Editing a minibinder against a Micromonosporaceae NADH-flavin reductase

The target was NADH-flavin reductase from Micromonosporaceae: MDTHVAVLGATGRVGTLVVRQALDRGWSATALVRDPARLAADLRGRSGLRIVTGSIDDPAAMREVMSPAPAAVIVAVGVRYRRRHPWSGIEGRPDVAPAAVRTALAAAPAGTRFVLLSAFGVGDSWRRLPAPVRAVLATSSLRVAYRELAVAERLVAAATPPGVVVRAVTLTDGPATGRADATGRPLRGNPKVSRADVAGLLLDTAAGRDVRGGRVLVAAG

The starting binder was: DLYDLFNVDDKDEETFAKKVKKLEVEIIDSLADFVEYDDDDDDMSPEELKEPARGVYDYLKNN

Backbone model:
């Protein structure tokens, strides 16, 4: 157990896999969750997992997450929708990811690595999206999620040391293949990547893997 | 192909709305890890899709 990570968003689909895979690697993890009952049942009580109950914008909870100091913080959070469709509107704050990053940066010891789960199409990748996808994003509440991730990306990039952003394409629930890093490759058609592969890439990045493609990665299968 | 979803004859609003719904499902599944929602929420009805579908159409026409 030579790696310790903090995970924000551990109750989300990718975040759950990040925690599970970290523990399966023999790492230790601290998960910050608002409601521990929402954490996957197989993770509760697992050796190597510490659960901190609190909000991602609570400085005291975040300081608790950072003691003991993690080698890296993995941020996999986002905004809350009223209903399961993008025209339903946003409940609560529209800036969950930037708030989580700011709060974690303020609490993290010097040298802590940051890894952000972002989406393909955020920032300078917008024009690489197919036009119909851009139309749905631009005319729906999903534009809020894309705007907040753009802010979170800038905050992570400005960290010391500069963090890494992983922009995932369409996520699927398939098995891990070990081939998620598609940075620099042309993307054709409707590229997809499994959540298991994205989780693996987030952990490899958190462990300090050589990021030869720079600090913005593209995850695609 | 995602582009094929929006080459539909715009005289058939119901067919166009169904294509927007299919695209919404793909996008929502991709973004589920960035957004939170209750899994027991109802799907959007065809009537609820009329204005979103028009907005998508207008966006594509102007962009």
């Amino acid at each position: 157990m030579d790696t310790h990570v903090a995970v924000l968003g551990a109750t989300g689909r990718v975040g759950t896999l990040v925690v599970r895979q970290a523990l399966d690697r023999g790492w230790s993890a601290t998960a910050l969750v608002r409601d521990p009952a929402r954490l996957a049942a197989d993770l509760r009580g697992r050796s190597g997992l510490r659960i901190v109950t609190g909000s991602i914008d609570d400085p005291a909870a975040m300081r608790e997450v950072m003691s003991p100091a993690p080698a890296a913080v993995i941020v996999a959070v986002g905004v809350r929708y009223r209903r399961r469709h993008p025209w339903s509107g946003i409940e609560g704050r529209p800036d969950v990811a930037p708030a989580a990053v700011r709060t974690a940066l303020a609490a993290a010891p010097a040298g802590t690595r940051f890894v952000l789960l972002s989406a393909f199409g955020v920032g300078d990748s917008w024009r690489r999206l197919p036009a119909p996808v851009r139309a749905v994003l631009a005319t729906s509440s999903l534009r809020v999620a894309y705007r907040e991730l753009a802010v979170a990306e800038r905050l992570v990039a400005a960290a010391t040391p500069p963090g890494v952003v992983v922009r995932a394409v369409t996520l699927t629930d398939g098995p891990a293949t070990g081939r998620a890093d598609a940075t620099g490759r042309p993307l054709r058609g409707n590229p997809k990547v499994s959540r298991a592969d994205v989780a693996g890439l987030l952990l490899d990045t958190a462990a300090g893997r050589d990021v030869r493609g720079g600090r913005v990665l593209v995850a695609a299968g | 192909d995602l582009y094929d979803l929006f080459n539909v004859d715009d005289k058939d609003e119901e067919t166009f709305a169904k294509k927007v719904k299919k695209l919404e499902v793909e996008i929502i599944d991709s973004l589920a890890d960035f957004v939170e929602y209750d899994d027991d929420d109802d799907d959007m009805s065809p009537e609820e899709l009329k204005e979103p579908a028009r907005g998508v159409y207008d966006y594509l026409k102007n962009n």

Every structure here, and every verdict on whether an edit helped, hurt or left binding alone, came from computation rather than measurement.

The first variant carried D39E, in a binder loop. The starting design had no reliable placement on the target, so Asp39 had no contacts to describe. Swapping in D39E left the design a stronger predicted binder, and it became the parent, the design on which further edits were made. Glu39 only grazed the target's Arg84. A longer acidic side chain may have suited this arginine-rich target loop, but so faint a contact did not explain the gain.

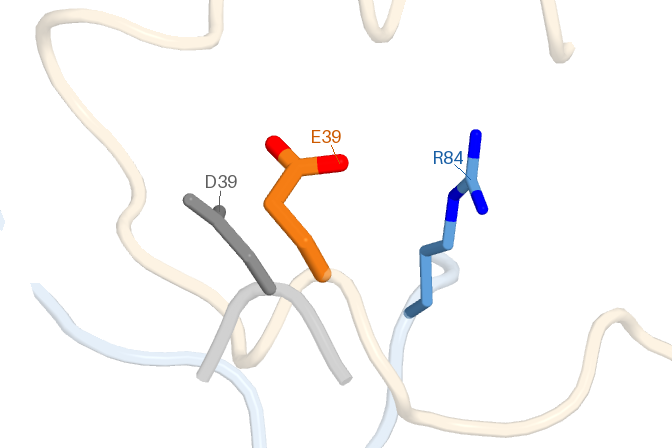
D39E beside target Arg84, with the old side chain in gray, the new one in orange and target residues in blue. Dashes in these pictures mark polar contacts in a single prediction; the text goes by what most predictions agree on, which may be fewer bonds.

Next came D42F, in the same loop, where Asp42 lightly touched the target's Arg83 and Arg84. I'd call D42F a loser for predicted binding on this parent, and it was dropped. The variant could not be placed with confidence. Possibly the still tentative interface needed that negative charge near the arginines.

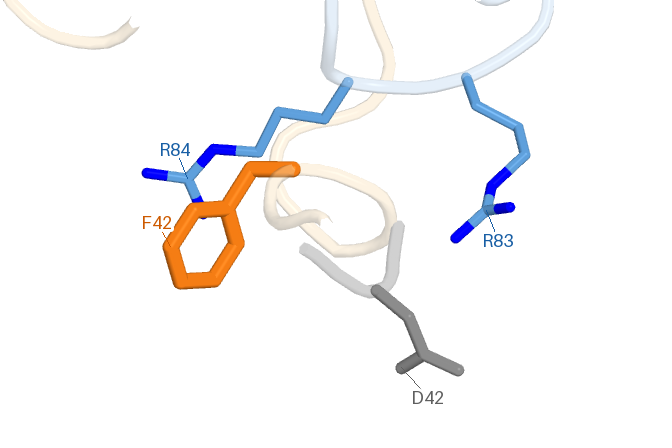
D42F laid onto the parent's pose, near target Arg83 and Arg84.

M44I+Y59R changed loop residue Met44, which rested on the target's His85 and Trp87, and Tyr59 in the binder's second helix, which lay against target Ala135, Ala138 and Thr139. The predicted effect on binding went down as unfavorable, and the parent stayed. No dependable pose emerged. Branched isoleucine may have lacked methionine's reach, or charged arginine may have suited the alanine-rich patch poorly, but the edits were not tested apart.

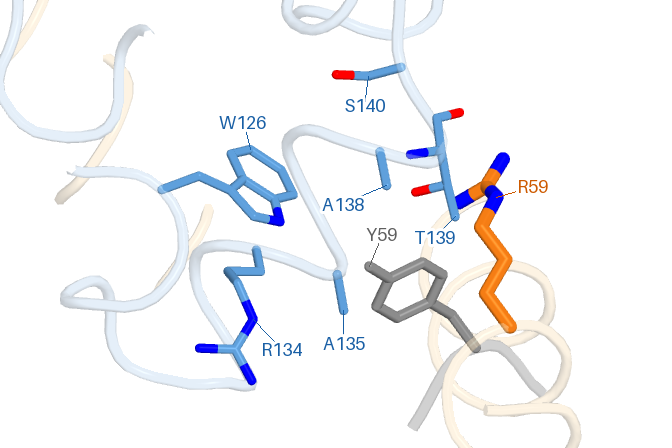
Y59R laid onto the parent's pose, among target residues including Ala135, Ala138 and Thr139.

E24S shortened a residue in the binder's first helix that sat against the target's Pro86 and Trp87. Next to the parent, the E24S variant was predicted to bind far better, and it became the new parent. Ser24 kept the same neighbors. Binder Glu26 gained a hydrogen bond to target Asn190 and a salt bridge to Lys192, and binder Ile28 settled against target Arg84, although the binder's Tyr3 and Phe34 lost contacts. My inference was that a small, neutral side chain fitted beside the proline and tryptophan rings better than a long, charged one, letting the helix reseat.

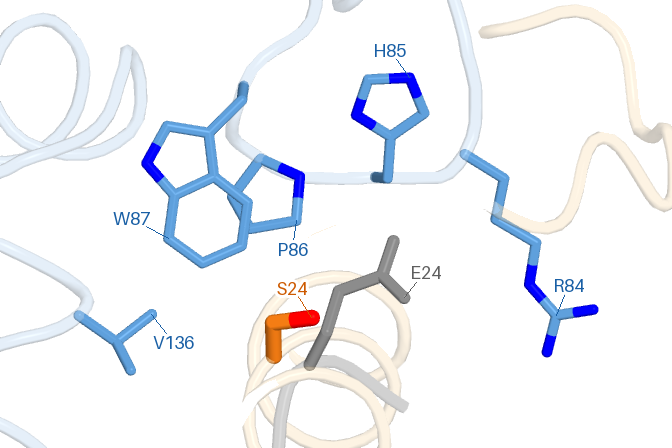
E24S with target Arg84, His85, Pro86, Trp87 and Val136.

D42F was then tried on this parent, where Asp42 formed a salt bridge with the target's Arg83. Here's what it did: it kept predicted affinity about the same, and it was not adopted. Phe42 leaned on target His85. The binder's Asp33 and Phe34 gained contacts, while its Glu26 and Ile27 lost some. It looked like an even trade of charge pairing for packing and hydrogen bonds.

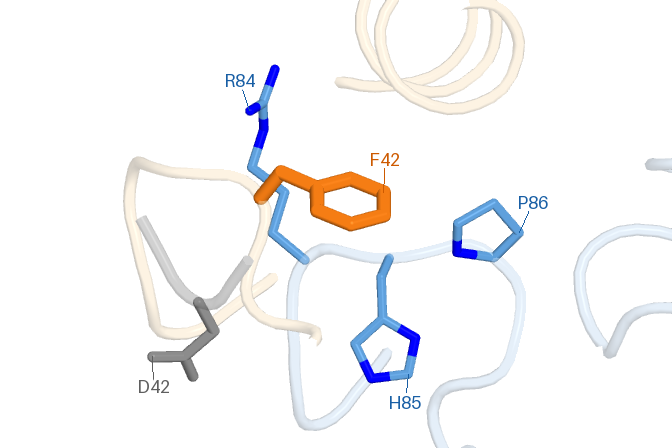
D42F near target Arg84, His85 and Pro86, with the parent laid onto the new pose.

S24I+I28V+A32G altered the first helix. Ser24 lay against the target's Pro86 and Trp87, Ile28 against its Tyr81, Arg84, His85 and Pro86, and Ala32 just reached its Arg13. Swapping in these edits left a far weaker predicted binder, so none was kept. Ile24 retained serine's partners and Gly32 stayed marginal, but Val28 only brushed Arg84 and Pro86, and the binder's Asp29 and Ser30 lost hydrogen bonds. Extra bulk at 24, looser packing at 28 and glycine's tendency to destabilize helices were all plausible causes.

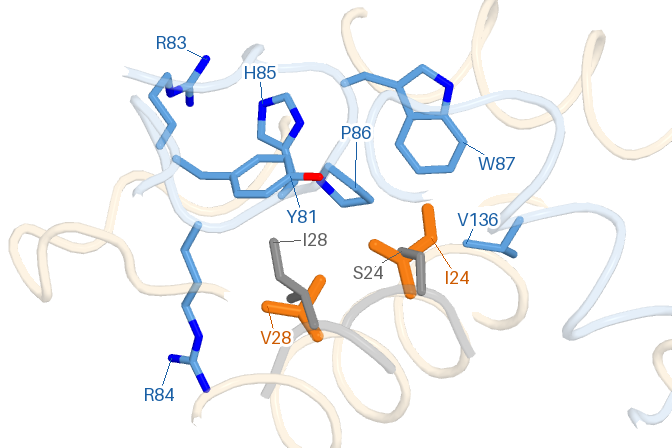
I28V and S24I with target residues including Tyr81, Arg84, Pro86 and Trp87.

V20W enlarged a first-helix residue that had only skimmed the target's Trp87. I'd call V20W a heavy loser for predicted binding, and it was discarded. Trp20 did pack against Trp87, and binder Glu36 gained backbone hydrogen bonds, but binder Leu23 came away from the target's Pro132, Val133 and Val136. The large ring probably levered the helix off that hydrophobic patch, costing more than the new contacts repaid.

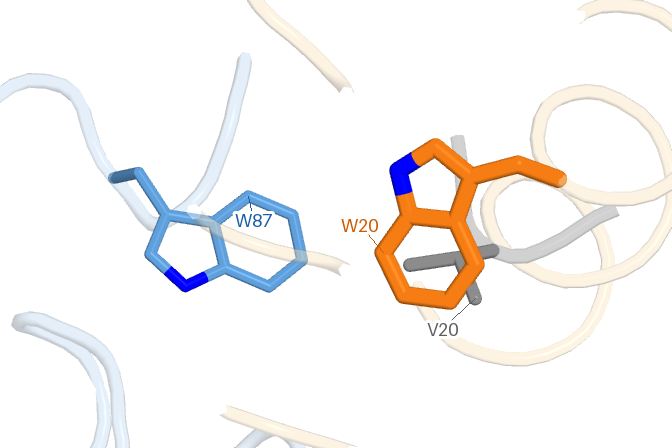
V20W beside target Trp87.

I27F+E48D involved both helices. Ile27 nestled among the target's Val133, Val136 and Leu142, and Glu48 made a salt bridge with its Arg83. The computed effect on binding was strongly unfavorable, and the parent stood. Phe27 touched Val133, Leu137 and Leu142, while Asp48 held no lasting contact, and the binder's Glu26 and Asp29 lost polar interactions. Aspartate was probably too short for the bridge, and the phenyl ring may have displaced the first helix.

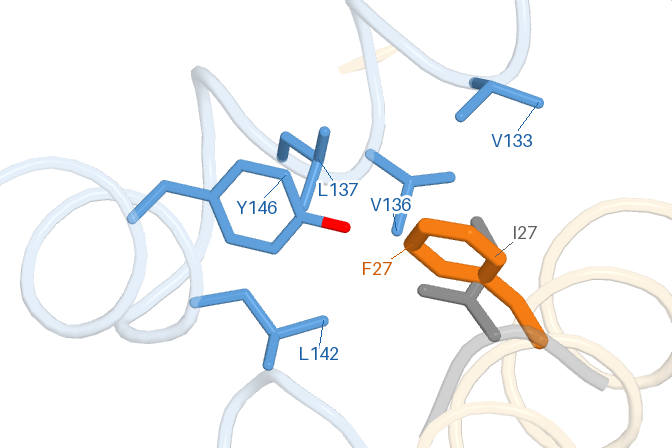
I27F among target Val133, Val136, Leu137, Leu142 and Tyr146.

L5I+V35T+E36A changed only loop residues. Leu5 grazed the target's Pro132, Val35 rested on its Tyr81, and Glu36 paired with its Arg38. Next to the parent, this variant was predicted to bind about equally well, and it was not carried forward. Ile5 and Ala36 had no stable partners, and Thr35 lightly touched target Arg80, Tyr81 and Glu91. A new salt bridge from binder Asp41 to target Arg83 may have offset the lost one.

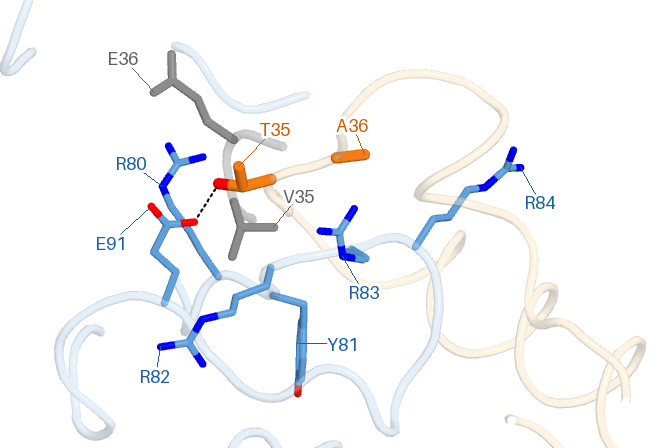
V35T and E36A near target Arg80 through Arg84 and Glu91, with the parent laid onto the new pose.

D29Q removed a charge from the first helix. Asp29 had a salt bridge with the target's Arg84, and its backbone hydrogen-bonded to target Arg13 and Arg195. Here's what D29Q did: it lowered predicted affinity, so aspartate stayed. Gln29 made only glancing contact with Arg84 and Arg195, and the binder's Glu26 and Ser30 lost polar contacts too. Despite some gains elsewhere, a neutral amide seemed a poor substitute for an acid among these arginines.

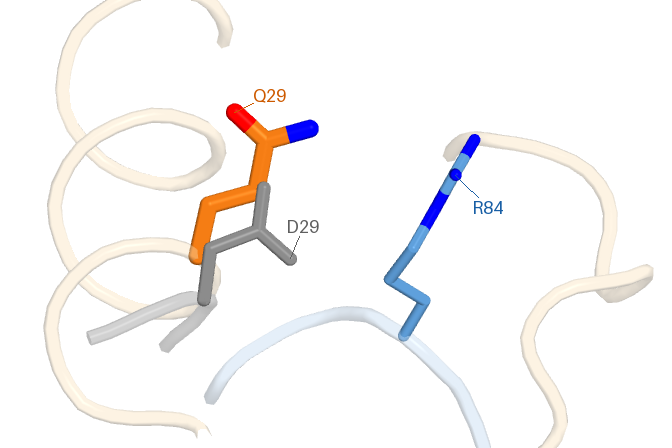
D29Q beside target Arg84.

E26H+I28Q replaced Glu26, which engaged the target's Asn190 and Lys192, and Ile28, which lay along the target loop from Tyr81 to Pro86. Swapping in the pair left a weaker predicted binder, and it was set aside. His26 rested on target Thr170. Gln28 still packed against the loop and added hydrogen bonds to the backbone of target Arg83 and His85. Those bonds may not have repaid the lost salt bridge or the cost of burying a polar group.

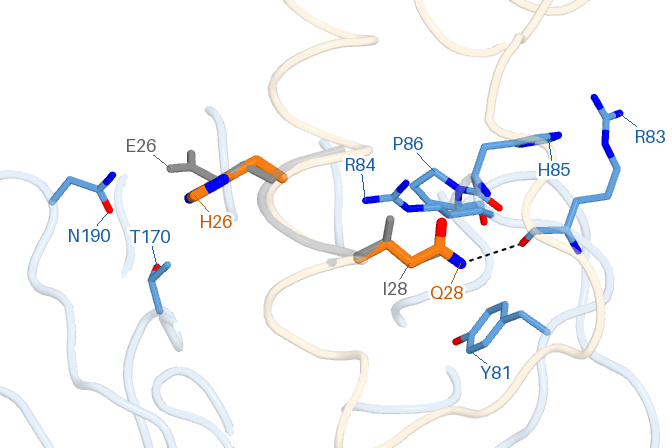
I28Q and E26H with target residues including Arg83, His85, Thr170 and Asn190.

L5I was also tried alone, at the leucine that just reached the target's Pro132. I'd call L5I neutral for predicted binding, and the parent was retained. Ile5 made no consistent contact. The backbone of binder Asp43 gained a hydrogen bond to target Arg83, while binder Glu26 lost its bond to Asn190. Position 5 appeared to contribute little directly.

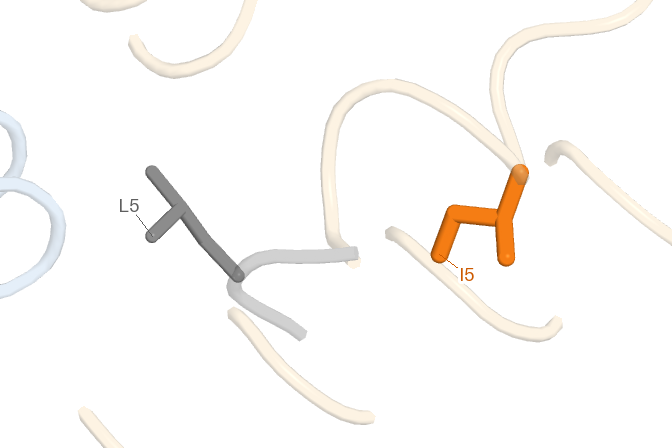
L5I with the parent laid onto the new pose and no target residue near enough to draw.

L5I+I27N+D29K combined that peripheral edit with changes to Ile27, on the target's Val133, Val136 and Leu142, and Asp29, paired with its Arg84. The predicted effect on binding was strongly unfavorable, and the variant was rejected. It had no trustworthy placement. Since L5I alone had been neutral, suspicion fell on the other edits, which put a polar amide on a hydrophobic patch and a positive charge among arginines.

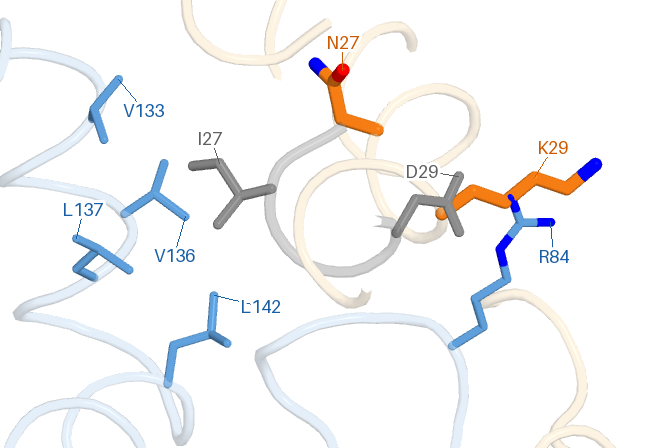
I27N and D29K laid onto the parent's pose, with target Arg84, Val133, Val136, Leu137 and Leu142.

L23V+D43E changed first-helix Leu23, which covered the target's Pro132, Val133 and Val136, and loop residue Asp43, which brushed its Arg83. Next to the parent, this variant was predicted to bind worse, and it was not kept. Val23 held on to both valines but no longer reached Pro132, while Glu43 remained marginal. The shorter side chain at 23 was the likelier cause, though it was not isolated.

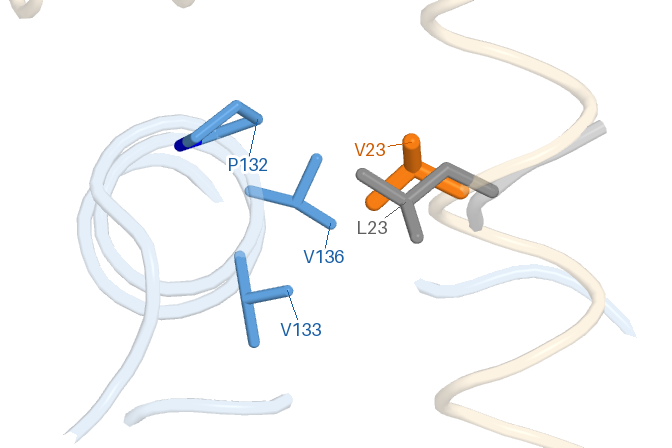
L23V against target Pro132, Val133 and Val136.

L5D+A32S+Y37F edited residues with only faint contacts: Leu5 with the target's Pro132, Ala32 with its Arg13, and loop residue Tyr37 with its Tyr81 and Arg84. Here's what the combination did: it raised predicted affinity, and it became the parent. Asp5 and Ser32 had no steady partners, but Phe37 packed against target Tyr81, Arg83 and Arg84. Binder Glu36 paired backbone to backbone with target Val79 and Tyr81, and binder Asp33 hydrogen-bonded to the backbone of target Val14, although the binder's Glu26 and Ile27 lost contacts. Removing the hydroxyl may have let the ring and its loop lie closer, but no single edit could be credited.

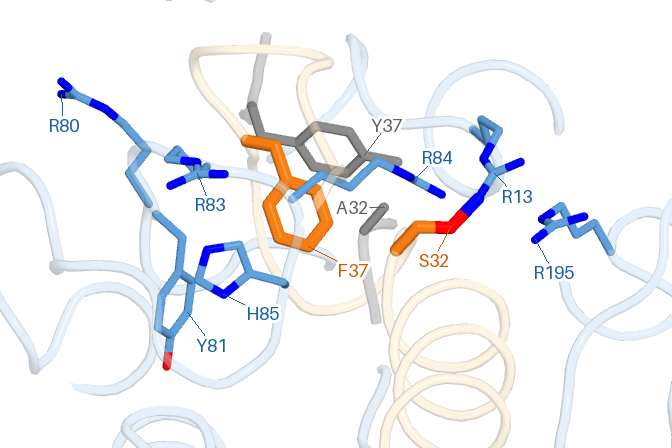
Y37F and A32S with target residues including Arg13, Tyr81, Arg83 and Arg84.

I28V+D42F revisited earlier edits. In this parent, Ile28 lay against the target's Arg84, His85 and Pro86, and Asp42 against its Arg84. Swapping in the pair left a stronger predicted binder, and both were kept. Val28 preserved isoleucine's contacts, Phe42 rested on target His85, and binder Ser30 gained a hydrogen bond to target Thr170, while the binder's Asp33, Phe37 and Glu39 gave up contacts. D42F alone had been unfavorable on one parent and neutral on another, so any benefit from its ring probably depended on Val28 or on how the loop now sat.

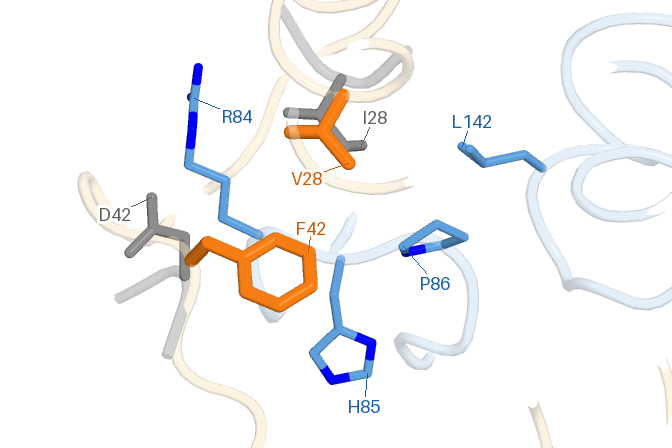
I28V and D42F with target Arg84, His85, Pro86 and Leu142.

That variant was the best overall, with a confidently modelled interface and far better predicted binding than the start. It carried L5D+E24S+I28V+A32S+Y37F+D39E+D42F: DLYDDFNVDDKDEETFAKKVKKLSVEIVDSLSDFVEFDEDDFDMSPEELKEPARGVYDYLKNN

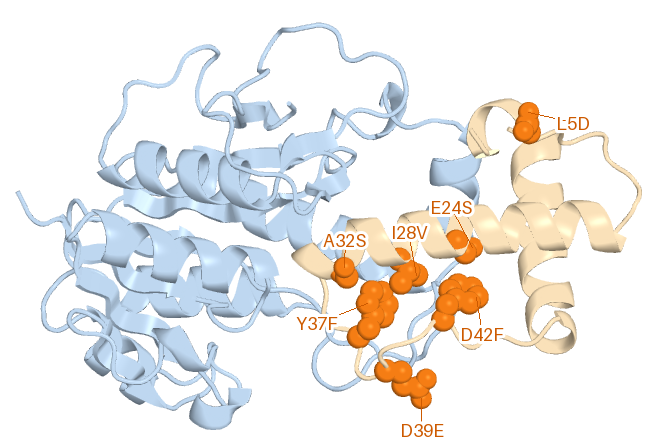
The final complex, with the target in pale blue, the binder in pale orange and side chains that differ from the start as orange spheres.

Taken together, the predictions favored a binder with well-fitted hydrophobic side chains on the target's helical patch around Pro132, Val133 and Val136. Binder Leu23 and Ile27 filled that role, and variants that shortened 23 or made 27 aromatic or polar fared worse, always alongside other edits. The binder's Val56, Tyr59 and Leu60 extended the coverage around target Ala135. Its Leu31 lay on target Leu142 and Tyr146, and its Phe34 on the strands bearing Leu117 and Leu171, though neither was edited.

Along the target loop from Arg80 to Trp87, the predictions favored a small, neutral residue at binder position 24, the clearest single gain, and an aliphatic one at 28. Phenylalanines at 37 and 42 were favored in combination with other edits, with the binder backbone at 36 and 38 hydrogen-bonded to the target's. The target's arginines called for acids, best supported at binder Asp29 and also seen at Asp33, Glu36, Asp38 and Glu48. The things to avoid were great bulk at 20, a neutral or positive residue at 29, and any new contact gained by pulling the first helix off its hydrophobic patch.